User: The target is the flavodoxin-like fold domain-containing protein from Tetrapisispora blattae.

Target sequence: MKKKKNQANVTNKMTNSSLTSQSKNALIVLAHPESHSLNHSLMEATVKDLKSKGYQVKVSDLYAMNWDAFVKRSDFKNVTEVQAVSMLEASGRAYTEKALTEDVMEEQAKIEWADLIIFQFPLWWYSMPAILKGWFDRVFSNGFAYGFGFPRDDDIFSKKKALIMVTIGAEEKRFSRKDAYCSTDVLL

Starting binder: MSKSYKGLSAAQISLIALQKALAMMEKDPDETLEEEGFSITKKITEDGGKIAILILYIDEKLEEKEQ

Computed backbone of the complex, before any changes:
């Protein structure tokens, strides 16, 4: 609840609502297998900086979580064993009926909670690591992130900020220079 | 106009880039910033959200050895 639920000002808590005190909530989704990597160090520095700015911070360290990156039929707990499923339809129904797996619903709750979402990863094969792609595949389900009921009535995505922090090594930097035809801007 | 960050570590440059990206996301107009060592492209989505892509050009193989 807002900090203005103090009981002393019942009739006045509706006035000056333009002075809303909102918590600042940040989610960092990190995809790097090495805890001593630059990406991990950047995540730690980012957490420290955000906290100094008043953010509450949660981290989804996908490799440390052993994140299951593959969409599976078992992701949809409301699907019968004997019927063929459309993945699009099944994911949308599972979202609406709260029948997705707990790991996915926990990530969706972190997204709903966050005002700022940061994705921290290295560029591998001119794209994000497979584990992060799998996180998107499973977490950004129909109904939650697209499709059913969009645009959403509850406005959870319209005020969010997303920051994609990609690190590129020396060989990728060479391909991103004007000497290379295809830049990272084209591939991402 | 680009700015040089000679003498700074990859972590220091990355923190500078982060702070600039966060500041750019507080503004409304779309913006691109290209600096030595990173680029930032910030856009406002059709639903009013804000997205920024920060590309950091860093040699991860050398991060632990160069301090």
């Amino acid at each position: 609840m807002k900090k203005k639920k103090n009981q002393a000002n019942v009739t006045n808590k509706m006035t000056n609502s333009s002075l809303t005190s909102q918590s600042k909530n940040a989610l960092i989704v990190l995809a790097h297998p090495e805890s001593h990597s630059l990406n991990h160090s950047l995540m730690e520095a980012t957490v420290k900086d955000l906290k100094s700015k008043g953010y509450q911070v949660k981290v989804s360290d996908l490799y440390a979580m052993n994140w299951d990156a593959f969409v599976k039929r078992s992701d949809f707990k409301n699907v019968t064993e004997v019927q063929a499923v459309s993945m699009l339809e099944a994911s949308g129904r599972a979202y609406t009926e709260k029948a997705l797996t707990e790991d996915v619903m926990e990530e969706q709750a972190k997204i709903e909670w966050a005002d700022l979402i940061i994705f921290q990863f290295p560029l591998w094969w001119y794209s994000m690591p497979a584990i992060l792609k799998g996180w998107f595949d499973r977490v950004f389900s129909n109904g939650f992130a697209y499709g059913f009921g969009f645009p959403r009535d509850d406005d959870i995505f319209s005020k969010k900020k997303a920051l994609i922090m990609v690190t590129i090594g020396a060989e990728e930097k060479r391909f991103s220079r004007k000497d290379a035809y295809c830049s990272t801007d084209v591939l991402l | 106009m680009s700015k040089s960050y000679k003498g700074l570590s990859a972590a220091q440059i990355s923190l500078i880039a982060l702070q600039k990206a966060l500041a750019m996301m507080e503004k409304d107009p779309d913006e691109t910033l290209e600096e030595e060592g990173f680029s930032i492209t910030k856009k406002i989505t059709e639903d009013g959200g804000k997205i920024a892509i920060l590309i950091l050009y860093i040699d991860e193989k050398l991060e632990e050895k160069e301090q």

Expert: Every structure and outcome here is computed by a prediction model, not measured.

User: What does L18F+E26P+K50D+A52D do?

Expert: It brings a large predicted loss, with no reliable placement of the binder. Previously, binder L18 lay against target T46, E26 formed a salt bridge with target K161, and K50 and A52 paired through their backbones with the target's strand. Proline can disrupt a helix and aspartate suits strands poorly, but no single mutation can be blamed.

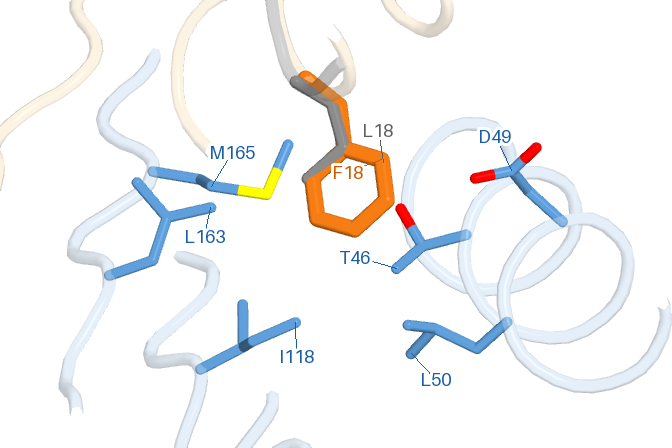
L18F near target T46, L163 and M165, with the old side chain gray, the new one orange and target residues blue. Throughout, dashed lines are the polar contacts of just the one model drawn; the discussion ignores those that don't recur across predictions.

User: And Q19N+K50Y+I58G+E60D?

Expert: That is a predicted loss. Binder N19 hydrogen-bonds to target K53 instead of D49, Y50 adds contact with target K161, and D60 gains hydrogen bonds to target H32 and N39. At the strand's end, G58 keeps its backbone bond to target I168 but gives up isoleucine's packing against target L38, which may outweigh the additions.

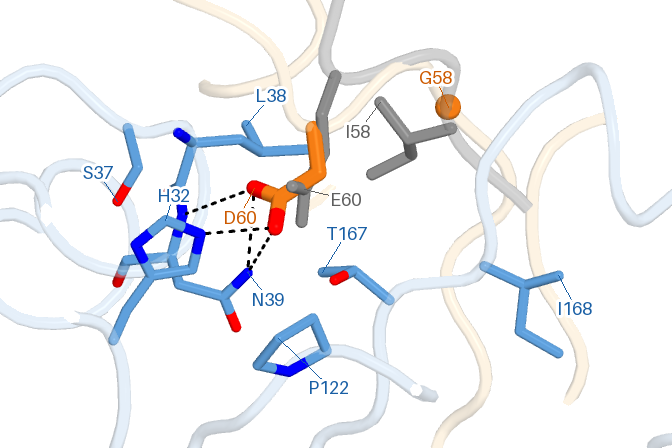
I58G and E60D with target H32, L38, N39 and I168.

User: How does G48I+E63Q fare?

Expert: The predicted loss is large. Binder position 48 has no consistent target contact before or after, and position 63, in the second helix, loses only a faint touch on target L38. The contacts don't explain the result.

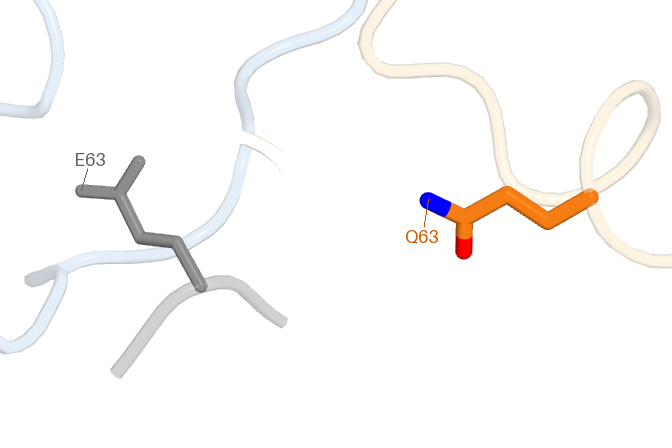
E63Q, with the old binder overlaid on the new pose and no target residue near enough to draw.

User: What about L15Y+Y57F+I58G+E63A?

Expert: A large predicted loss follows, and the binder shifts. Its Y15 meets target L42 and A45, where leucine met D49. F57 keeps target I168 but trades K173 for E172 and F175. A63 still grazes target L38, while G58 again abandons it. Both rounds with I58G lose, though neither isolates it.

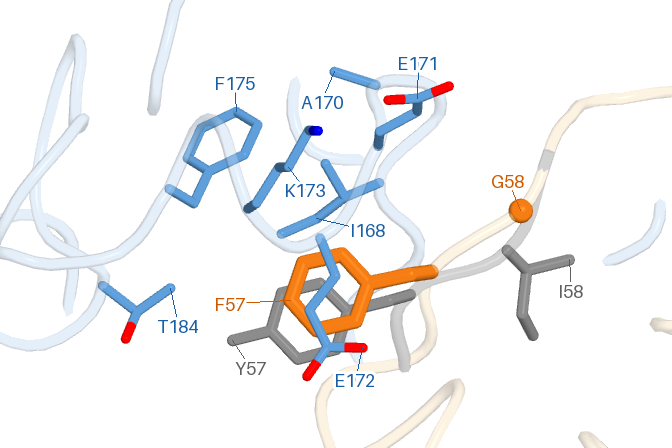
Y57F and I58G with target I168, E172, K173 and F175.

User: Next is I55F+E63A.

Expert: The prediction is essentially unchanged. On the binder strand, F55 retains target I168 and also reaches V166, while A63 loses its light contact with target L38. There seems to be room for a ring at 55, without evident benefit. The starting design remains the incumbent.

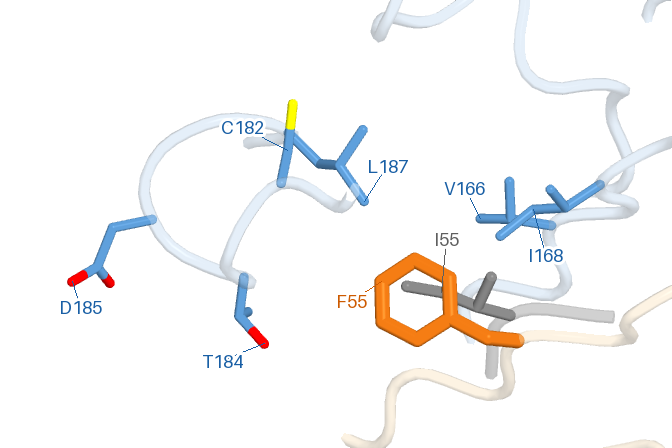
I55F beside target V166 and I168.

User: What happens with A11K alone?

Expert: It yields a predicted gain and becomes the incumbent. In the binder's first helix, alanine only brushed target L42, whereas lysine brushes S41, L42 and A45. Its long carbon chain may cover more of that target helix, although the contacts are light and binder L15 loses its packing on target D49.

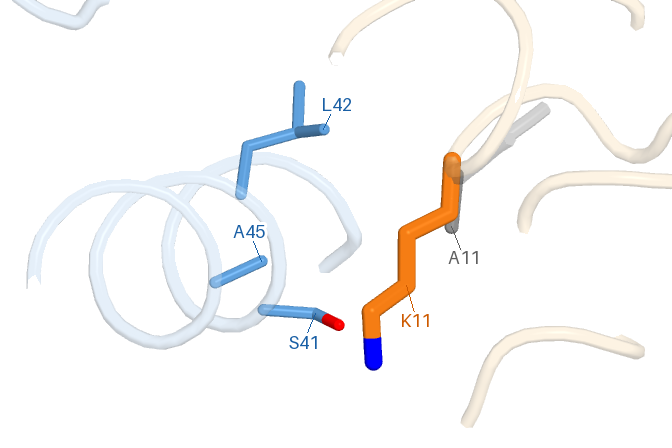
A11K facing target S41, L42 and A45.

User: Now D47E+K50R, on that incumbent?

Expert: There is no appreciable predicted change, so neither mutation is kept. Binder loop residue 47 goes from skimming target F157 and S158 to skimming only S158. R50 preserves the backbone hydrogen bonds to target K160 and A162. Both swaps conserve charge, and those bonds need no particular side chain.

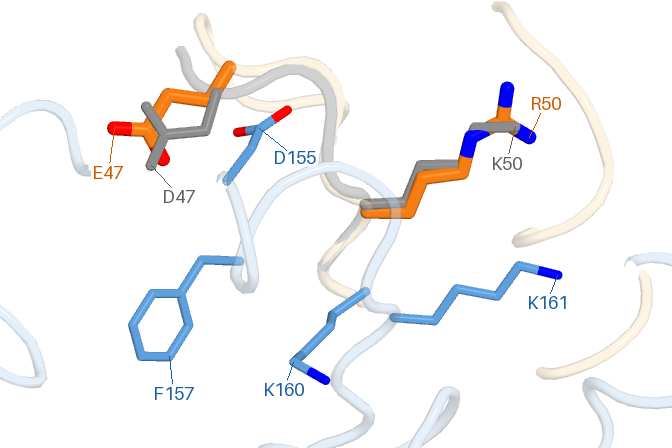
K50R and D47E near target F157, K160 and K161.

User: What does L22N do?

Expert: This single mutation causes a large predicted loss. From the first helix, binder L22 lightly touched target L50, K53 and L116; asparagine reaches only L116. Binder A21 also loses contact with target L163. A short polar amide probably suits this largely hydrophobic patch badly, and it is a poorer helix former.

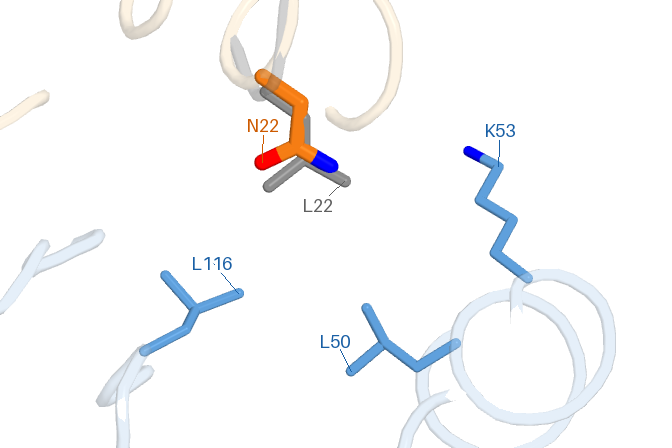
L22N with target L50, K53 and L116.

User: And Q19E?

Expert: The prediction holds level, and Q19 stays. That binder glutamine hydrogen-bonds to target D49 and K53. Glutamate makes a salt bridge with K53 but puts a negative charge beside D49, so attraction and repulsion plausibly cancel.

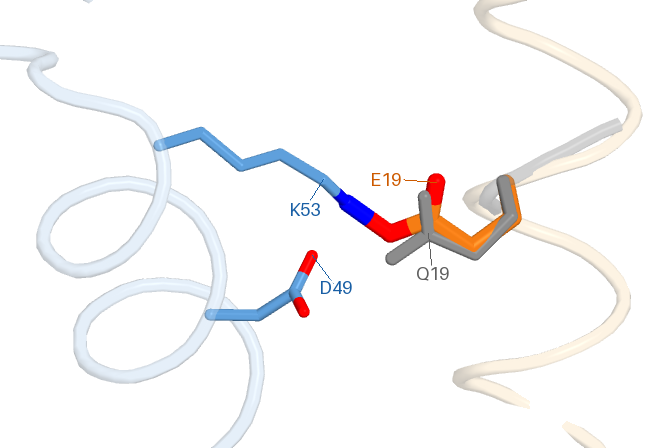
Q19E beside target D49 and K53.

User: How about L22M+K50V+L54K+Y57R?

Expert: The result is a large predicted loss, with an altered pose. Binder M22 settles against target L50 and Y55, but V50 loses the backbone bond to target K160, and R57 only grazes target I168, where tyrosine rested on I168 and K173. K54 keeps leucine's strand pairing and its contact with target M165. A charge beside that hydrophobic residue may be costly, though the mutations can't be separated.

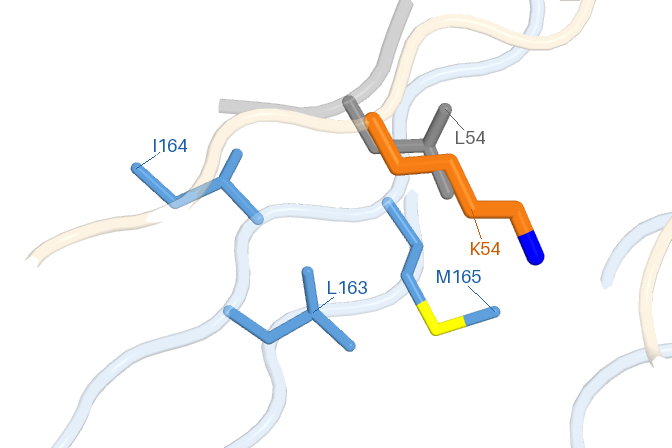
L54K against target L163, I164 and M165.

User: What comes of S14Y+M25F?

Expert: The pair produces a predicted gain and joins A11K in the incumbent. Binder S14 contacted only target L42; tyrosine keeps that, reaches M165 and hydrogen-bonds to T46. Further along the helix, F25 lies against target K161 and L163, where methionine met K161 and A162. The rings probably fill the space between the binder helix and the target better, but their shares of the gain are unknown.

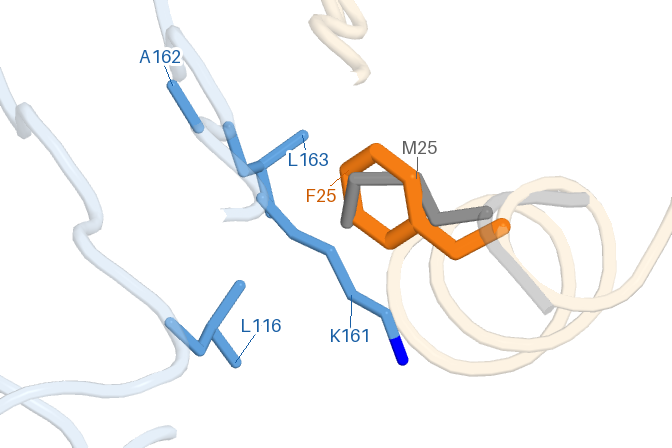
M25F with target L116, K161, A162 and L163.

User: Next, L15F+F25Y+E63I+Q67N?

Expert: They give a large predicted loss, and the binder moves. Its residue 15 switches from target A45 to D49. Y25 packs against target L116 and K161 and hydrogen-bonds to the backbone of A162 and L163, while binder K50 loses its backbone bond to A162. The new hydroxyl may therefore compete with strand pairing, though this is not isolated. I63 exchanges a hydrogen bond to target A170 for contact with L38, and position 67 stays unengaged.

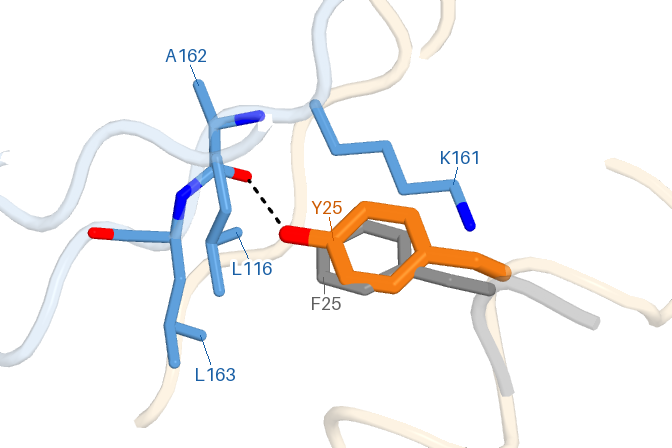
F25Y beside target L116, K161, A162 and L163.

User: What about L18Q by itself?

Expert: It registers a predicted loss. Binder L18 rested on target T46 and D49. Glutamine hydrogen-bonds to T46 and touches M165, while binder F25 loses target L163. The new bond may not repay the cost of placing a polar group in this partly hydrophobic site.

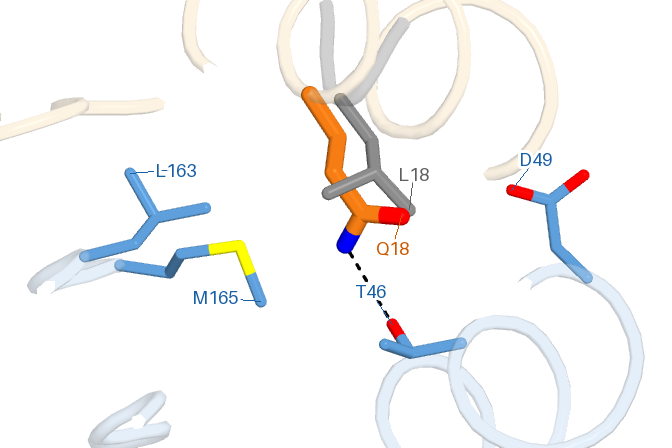
L18Q among target T46, D49, L163 and M165.

User: And Y14L+L18I+S39T+Y57I?

Expert: Here the outcome is a predicted loss. Binder L14 retains target L42 but loses tyrosine's contact with M165 and hydrogen bond to T46. I18 trades target D49 for M165, I57 trades target K173 for A170, and T39 newly skims target R177. The result fits a useful role for Y14 without proving it.

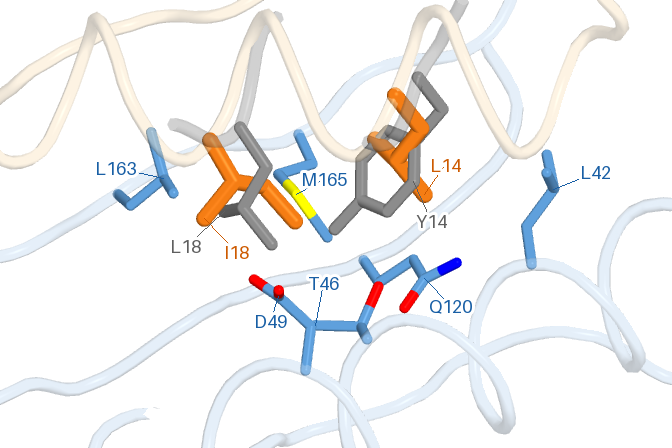
Y14L and L18I with target L42, T46, D49 and M165.

User: What does A21V+G49M+I53T+I58V do?

Expert: It delivers a predicted gain, and all four mutations enter the incumbent. Binder V21 packs against target L163, which alanine hardly reached, and M49 lies along target K160, which glycine only brushed. T53 maintains contact with target I164. V58 keeps target L38 and the backbone bond to I168, though not the one to A170. Binder E26 loses its salt bridge with target K161. Fuller packing at 21 and 49 could explain the gain, but neither is tested alone.

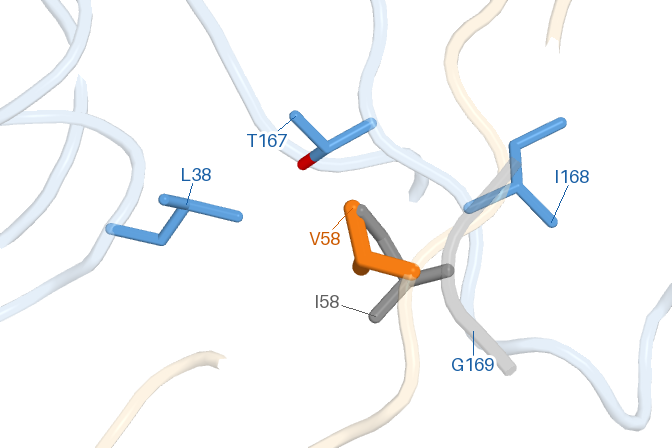
I58V with target L38, T167, I168 and G169.

User: Which design is best overall?

Expert: This incumbent, carrying A11K+S14Y+A21V+M25F+G49M+I53T+I58V. It shows a large predicted gain over the start, and its interface is modelled with confidence.

Final binder: MSKSYKGLSAKQIYLIALQKVLAMFEKDPDETLEEEGFSITKKITEDGMKIATLILYVDEKLEEKEQ

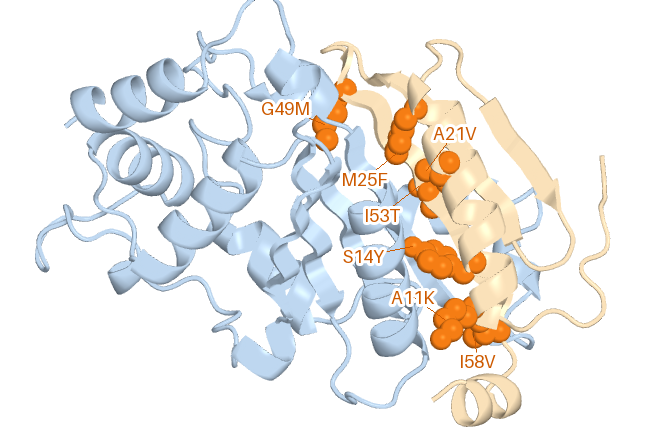
The final complex, with the target pale blue, the binder pale orange and side chains that differ from the start as orange spheres.

User: So what does this target want from a binder?

Expert: The predictions favor a strand and a helix working together. Binder positions 50, 52, 54, 56 and 58 pair through their backbones with target K160 to I168. The best design keeps leucines at 54 and 56 against target M165, Y57 against I168, and a branched hydrophobic residue at 58 against L38. Conservative or roomier swaps appear tolerated at 50 and 55.

On the binder helix, the predictions favor lysine over alanine at 11, near target L42 and A45, and leucine over the polar amides tried at 18 and 22. Position 19 accepts glutamine or glutamate beside target D49 and K53. With less certainty, since they arrive in groups, the predictions also favor Y14 bridging target L42, T46 and M165, V21 against L163, F25 against L116 and K161, and strand residue M49 along K160.

The clearest mutations to avoid are L22N and L18Q. Glycine at 58, aspartate or lysine in the middle of the strand, proline at 26 and tyrosine at 25 are suspect, though each appears only alongside other mutations. Extra hydrogen bonds do not ensure a predicted gain, and preserving hydrophobic packing and strand pairing seems to matter more.